Fitting a nanobody to a MarR family transcriptional regulator

How does a protein grip a helical surface that mixes greasy and polar chemistry? Our target, a bacterial MarR family transcriptional regulator, offers methionines, valines and a proline alongside serine, threonines and charged side chains. A binder must cover the nonpolar parts while compensating any polar group it takes out of water. Every structure and every effect on binding here is a computer prediction, and none is measured.

The target sequence is MAEICIKRIYEAAEPDDGFRVLVDRLWPRGISKSRAALADWWKDIAPSPELRTWFGHKAEHFAEFAEKYRVELSTGTAGPTHMVTVAEHLKAGENITLLYGAKDPEINHARVLREWMYAMMDK

The starting nanobody is QLQLVESGGGLVQAGGSLRLSCTASGSFKYMGWFRQGPGKEREFVASIIVGSGSTYYVDSVKGRFTISRDNAKNTLYLQMNSLKSEDTAVYYCAALALSGGDIIFHWGKGTRVTVSS

The predicted pose of the binder on its target:
């Protein structure tokens, strides 16, 4: 069954990644467009610059960051708009892979986004 | 067919109140109100996540507006109190609808709210 996956953009692209989309606001350092192999770049779904700066990648801030980010996703059009695209790919049997640049696989906004997206579906 | 129908707009004096309604058919995970003032882009007002019941508001309406939902009638409400001239806008109901495995983001036609001084 097709899934919403998350993956660091620096890991090699694989066929099973399906629809590869970058969910960072800024282009991650040290990776070319050819290596990234993106289907799209959803800058507008990334945390706001203000929230990103406040978070500062500090683990002790992550719980509060996640709550604030869920507020951003729920208070704009970017989240609902991209959910349409996500649902279309999953219904077609294609994985969607949310790509991010942060080093920590557990403490990053892509994990929060994936959870939010699943909450917006019939799960 | 999935439909969103807004009602309750009108002309009101500053400090007054209005209640907007949005009647929907279908199943939804996210419902909200957006507004577009003269010469402005559409902006978020309030939303509710079906299931959790979590509600969200833009800062300028916190404490004055209340979003709620009647599950039995599948109707979304926006109670607007202490209205200000800056609240003048066309108000749109929006919903993230679930239909046969599809997710569709729908907008209503809008209802106009005019707040006079």
């Amino acid at each position: 069954m097709a899934e919403i996956c998350i993956k660091r953009i620096y890991e090699a692209a694989e066929p099973d990644d399906g629809f590869r989309v970058l969910v960072d606001r800024l282009w991650p350092r040290g990776i070319s467009k050819s290596r990234a192999a993106l289907a799209d770049w959803w800058k507008d779904i990334a945390p706001s610059p203000e929230l990103r700066t406040w978070f500062g990648h500090k683990a002790e801030h992550f719980a509060e960051f996640a709550e604030k980010y869920r507020v951003e996703l729920s208070t704009g059009t970017a989240g609902p708009t991209h959910m349409v695209t996500v649902a279309e790919h999953l219904k077609a049997g294609e994985n969607i892979t949310l790509l991010y640049g942060a080093k920590d696989p557990e403490i990053n906004h892509a994990r929060v986004l994936r959870e939010w997206m699943y909450a917006m579906m019939d799960k | 067919q999935l439909q969103l129908v807004e009602s309750g707009g009108g002309l009101v004096q500053a400090g007054g109140s209005l209640r907007l309604s949005c009647t929907a058919s279908g199943s939804f995970k996210y419902m909200g109100w957006f507004r577009q003032g003269p010469g402005k882009e559409r902006e978020f007002v309030a939303s509710i996540i079906v299931g959790s019941g979590s509600t969200y508001y833009v800062d300028s309406v916190k404490g004055r507006f209340t979003i709620s939902r009647d599950n039995a009638k599948n109707t979304l409400y926006l109670q607007m109190n202490s209205l200000k001239s800056e609240d003048t806008a066309v108000y749109y109901c929006a919903a993230l609808a679930l239909s046969g495995g599809d997710i569709i983001f729908h907008w209503g036609k809008g209802t106009r709210v005019t707040v006079s001084s």

Numbering is sequential along each chain and follows no antibody scheme. All mutations are in the binder, and each trial is built on the running best and compared with it.

We begin with Y30F. The tyrosine rests against target S74 and P80 and hydrogen-bonds to the S74 backbone. What happens to predicted binding is that it goes up, and we keep the mutation. Phenylalanine retains the packing without the hydrogen bond, so perhaps the hydroxyl does not repay the cost of leaving water.

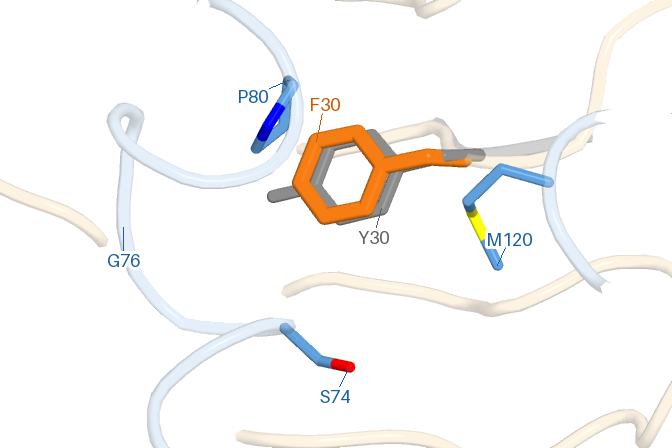
Y30F near target S74 and P80, with the old side chain gray, the new one orange and target residues blue. Dashes in these pictures mark polar contacts in a single prediction; the description keeps to bonds found in a majority of the models.

Next is G100Y, at a glycine that grazes target K91. Binding-wise, the variant is predicted to be severely impaired. No reliable arrangement of the complex emerges. The binder's loop may need glycine's backbone freedom, or may lack room for a ring.

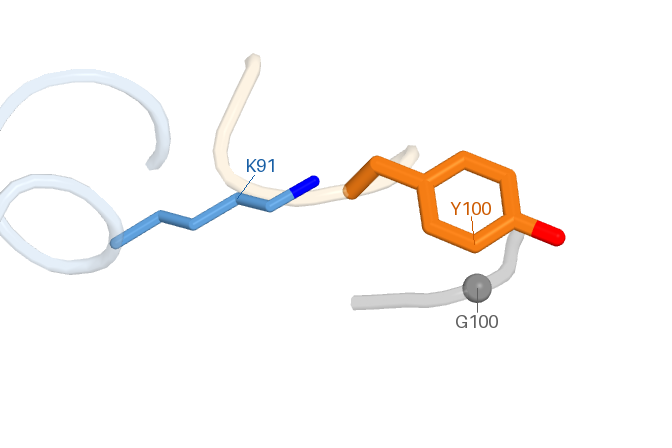
G100Y laid onto the earlier pose, beside target K91.

Y56Q replaces a tyrosine lying across target V71, S74 and T75. Modelled with the target, the variant is seemingly a far weaker binder. Its placement is uncertain, but a flexible, polar glutamine is probably a poor substitute for a broad ring against this helix.

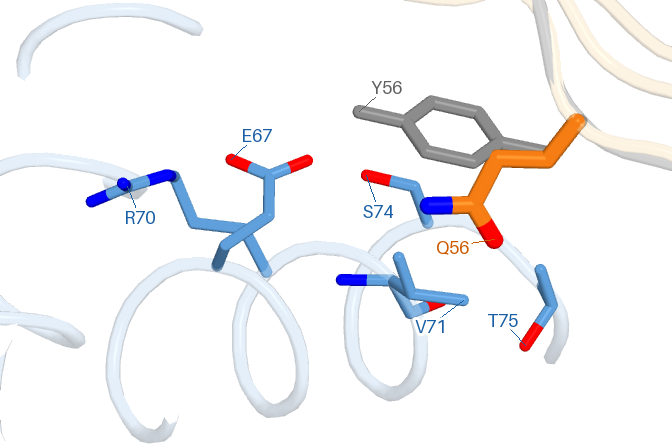
Y56Q laid onto the earlier pose, with target V71, S74 and T75.

F105W enlarges a ring that contacts target T77 and P80. Predicted binding goes down. Tryptophan keeps both contacts and hydrogen-bonds to target T81, but the nanobody shifts. Binder L96 gains target V84, while binder K29, F30 and F34 lose target M120, S74 and G76, respectively. Accommodating the larger ring appears to cost more than it brings.

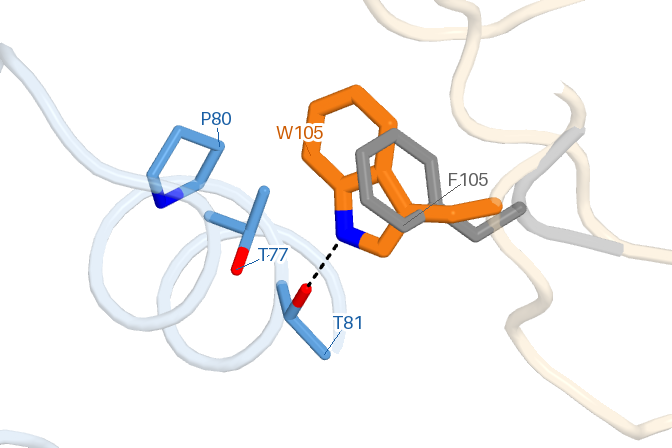
F105W with target T77, P80 and T81, the old binder laid onto the new pose.

Now a pair, F30N/I103Y. Binder F30 touches target S74 and P80, and binder I103 touches target A87 and M121. In binding terms, the variant is predicted to be badly impaired, and it finds no convincing placement. Losing the ring at 30 or bringing a hydroxyl to a nonpolar patch could each be responsible.

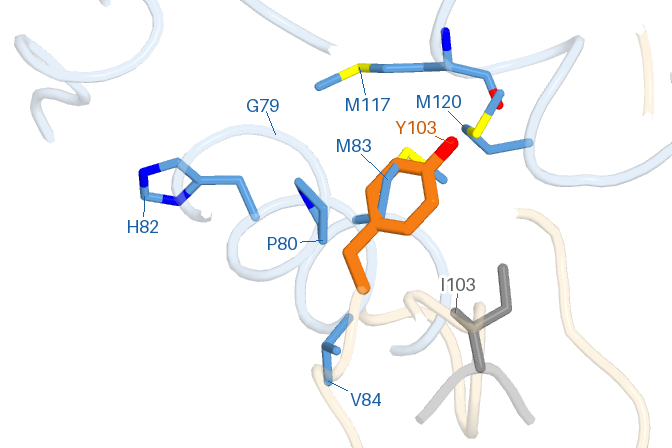
I103Y from this pair laid onto the earlier pose, near target P80, M83, V84 and M120.

G100W returns to the glycine at the fringe of target K91. The modelled variant looks like a much weaker binder, with no dependable geometry to inspect. Tyrosine and tryptophan fare alike, which suggests that this position dislikes bulk or needs flexibility.

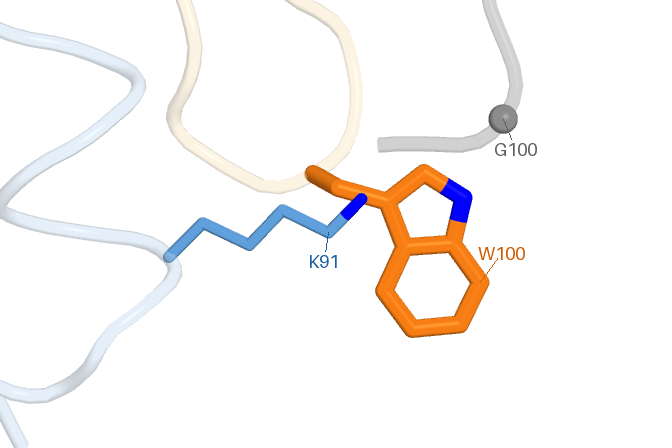
G100W laid onto the earlier pose, beside target K91.

In L96I/I103Y, the leucine sits against target P80, M83 and M120, and the old isoleucine against target A87 and M121. What happens to computed binding is that it falls steeply, leaving the contacts uncertain. Both pairs containing I103Y fare poorly, which casts suspicion on the tyrosine, but neither tests it alone.

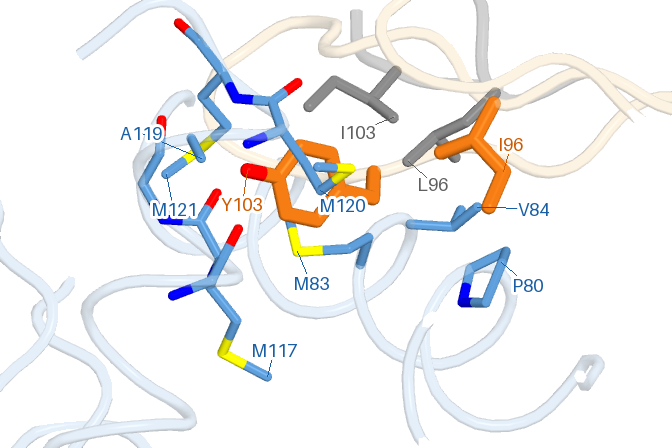
L96I/I103Y laid onto the earlier pose, with target P80, M83, M120 and M121.

F105R puts a positive charge in place of the ring on target T77 and P80. Binding-wise, the prediction is a greatly impaired variant with no settled position. Arginine's charged end prefers water and presumably cannot reproduce the fit of a phenyl ring against proline.

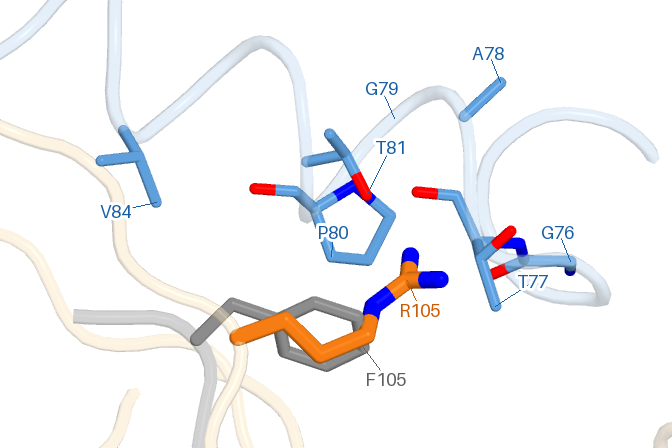
F105R laid onto the earlier pose, near target T77, P80 and T81.

K29I changes a lysine that, in the running best, leans on target M120 and forms a salt bridge with target D122. Modelled in the complex, the variant is seemingly a weaker binder. Isoleucine still touches the methionine but cannot pair with the aspartate, the likely cause. Elsewhere, binder L96 loses target M120 and binder F105 loses target T77.

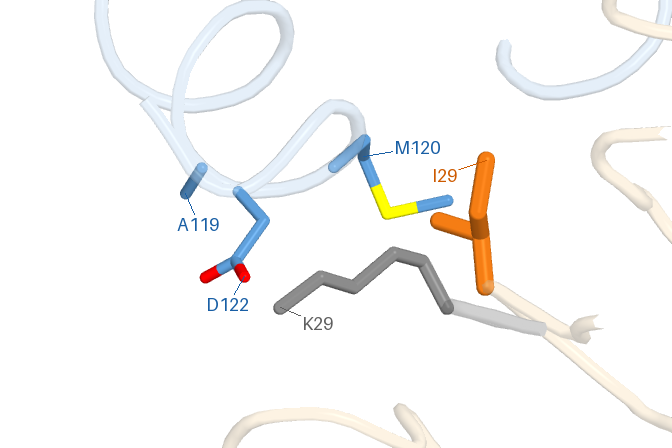
K29I beside target M120 and D122.

With only Y30F carried so far, we try I103F, at the isoleucine touching target A87 and M121. Predicted binding goes up, and this becomes the running best. The ring keeps both partners and also reaches target M83 and V84. That wider nonpolar coverage apparently outweighs the losses, as binder K29 and L96 leave target M120 and binder F30 leaves target S74.

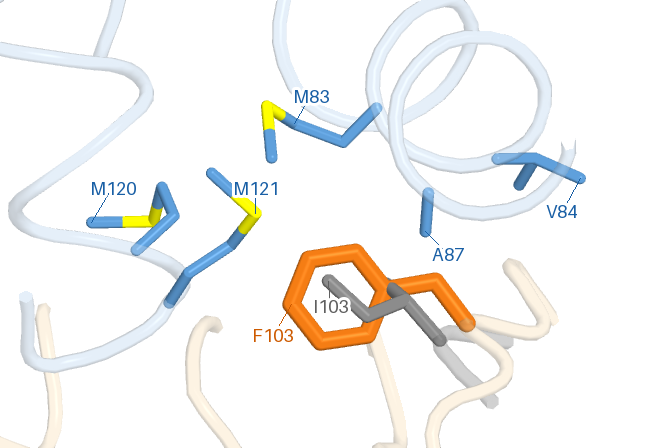
I103F among target M83, V84, A87 and M121.

F30W alters a ring that now rests only on target P80. As for binding, the variant is predicted to be improved, and we carry it forward. Tryptophan holds the proline and hydrogen-bonds to the backbone of target S74, although binder I49 loses touch with that serine. The original tyrosine also makes such a bond, so the advantage may lie in how the larger indole combines bonding with packing.

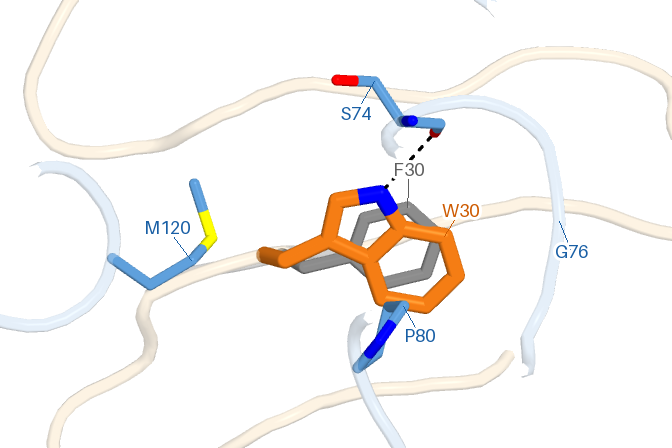
F30W with target S74, G76 and P80.

L96Y replaces the leucine now nestled against target P80 and M83. In the model, this variant appears to bind far more weakly and cannot be placed with confidence. A long, rigid ring with a polar tip may simply not fit the space that leucine fills.

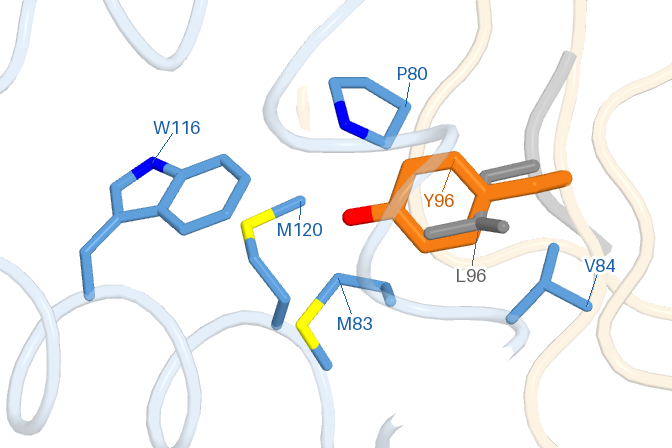
L96Y near target P80, M83 and W116.

K29Q puts a neutral amide in place of the lysine paired with target D122. What happens to expected binding is that it goes down. Glutamine only brushes target M120 and D122. A nonpolar and a polar replacement have both lost ground, which points to the positive charge as the useful feature.

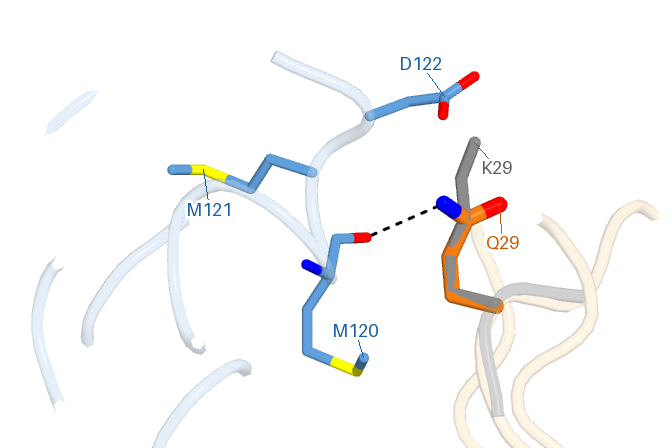
K29Q beside target M120, M121 and D122.

In S99V/I104V, the serine has no lasting contact with the target and the isoleucine just skims target V84. Binding-wise, the variant is computed to be improved, and both mutations join the running best. Neither valine adds a contact, but the backbone of binder G101 gains a hydrogen bond to target K91, while binder F103 loses target V84. The loop may settle differently, though we cannot credit either mutation alone.

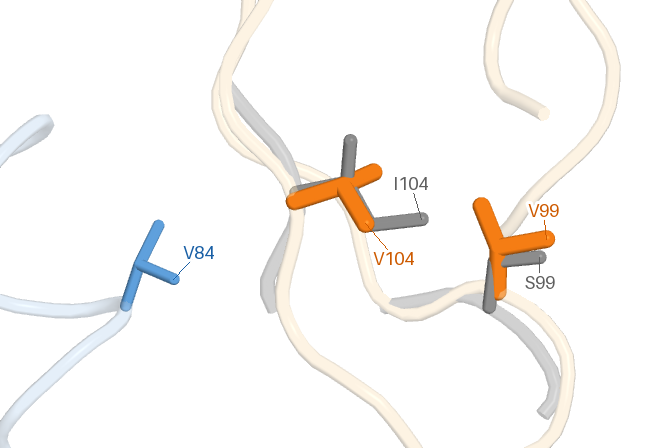
S99V/I104V with target V84.

W30A trims to a methyl group the side chain that meets target P80 and the S74 backbone. Modelled with the target, the variant is seemingly a much weaker binder, and no trustworthy pose emerges. Tyrosine, phenylalanine and tryptophan all support a complex, so an aromatic face against the proline looks like the common requirement.

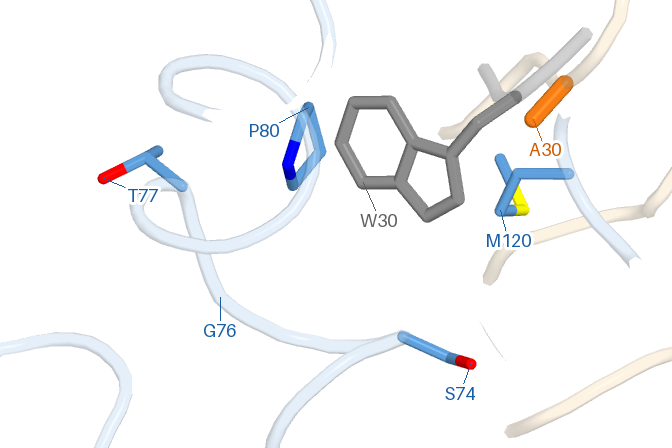
W30A near target S74, G76 and P80.

D102E/F103T changes neighbours: the aspartate forms a salt bridge with target K91, and the phenylalanine covers target M83, A87 and M121. Predicted binding drops sharply, and the new contacts cannot be read reliably. Threonine probably leaves the nonpolar patch uncovered, but glutamate's extra length could also disturb the charge pairing.

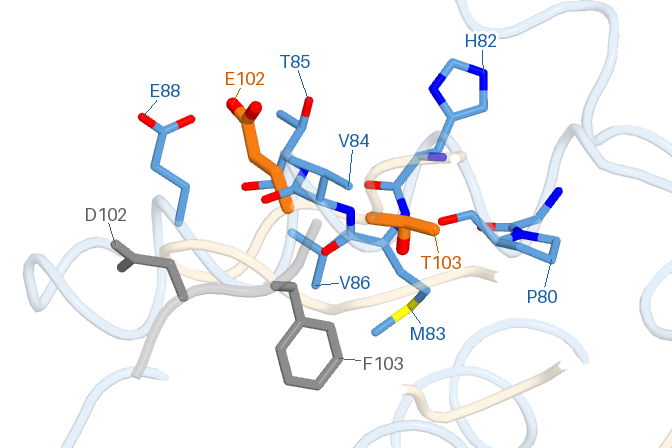
D102E/F103T laid onto the earlier pose, near target M83, V84 and E88.

L96I/F103L changes the leucine on target P80 and M83 together with the ring on target M83, A87 and M121. For binding, the prediction is a heavily impaired variant. Binder I96 keeps its partners and adds target V84, but binder L103 misses target M121. Binder W30 gains target M120 and loses its hydrogen bond to target S74. Both mutations preserve greasiness, so shape seems to matter, though their effects cannot be separated.

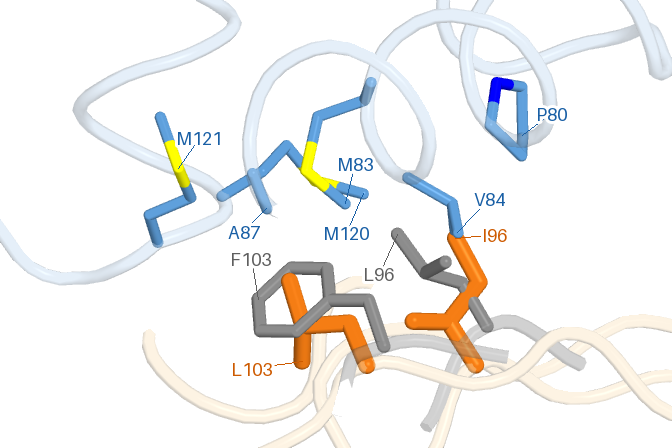
L96I/F103L among target P80, M83, V84, A87 and M121.

F105L swaps in leucine for the ring that now spans target T77, P80 and T81. The modelled variant seems a far weaker binder. Leucine reaches only the proline. Binder F34 and F44 gain target G76, binder I49 loses target M120, and the hydrogen bond to target K91 passes from binder G101 to G100. With tryptophan, arginine and leucine all falling short, this spot appears to suit phenylalanine's particular size and flatness.

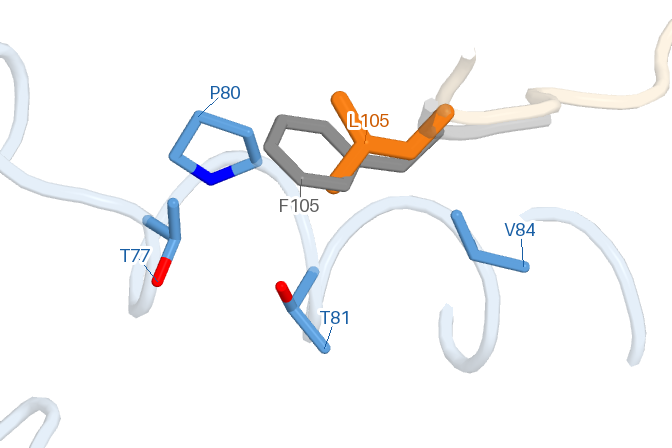
F105L with target T77, P80 and T81.

The best design overall carries Y30W/S99V/I103F/I104V. Its predicted binding is far better than that of the start, and its interface is modelled with confidence.

Its sequence is QLQLVESGGGLVQAGGSLRLSCTASGSFKWMGWFRQGPGKEREFVASIIVGSGSTYYVDSVKGRFTISRDNAKNTLYLQMNSLKSEDTAVYYCAALALVGGDFVFHWGKGTRVTVSS

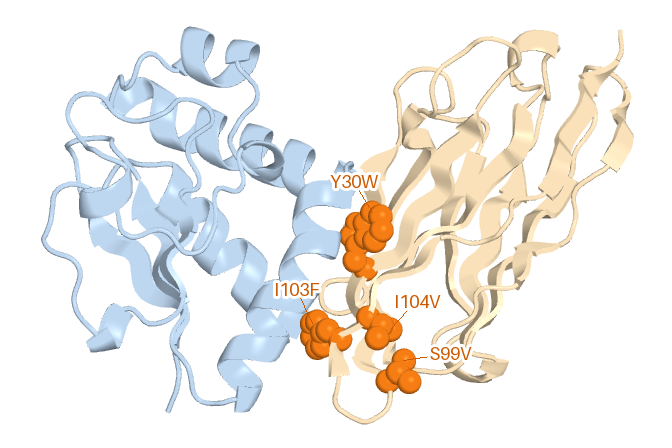
The whole final complex, with the target pale blue, the binder pale orange and side chains that differ from the start as orange spheres.

So what does this target want? The predictions favor fitted nonpolar side chains around target P80 and the nearby methionines. On the binder, that means tryptophan at 30, which also bonds to the target S74 backbone, leucine at 96, phenylalanine at 103 across target M83, A87 and M121, and phenylalanine at 105. They also favor keeping binder Y56 against target V71, S74 and T75. Binder F34, F44, S47, I49 and W107 complete this surface but are untested.

Around that core, the predictions favor complementary charges, binder K29 for target D122 and binder D102 for target K91, and a binder loop with glycine at 100 and valines together at 99 and 104. They argue against removing the charge at 29, putting large rings at 96 or 100, stripping the rings from 30 or 56, and making 105 larger, smaller or charged. An added contact is worth having only if the rest of the interface can accommodate it.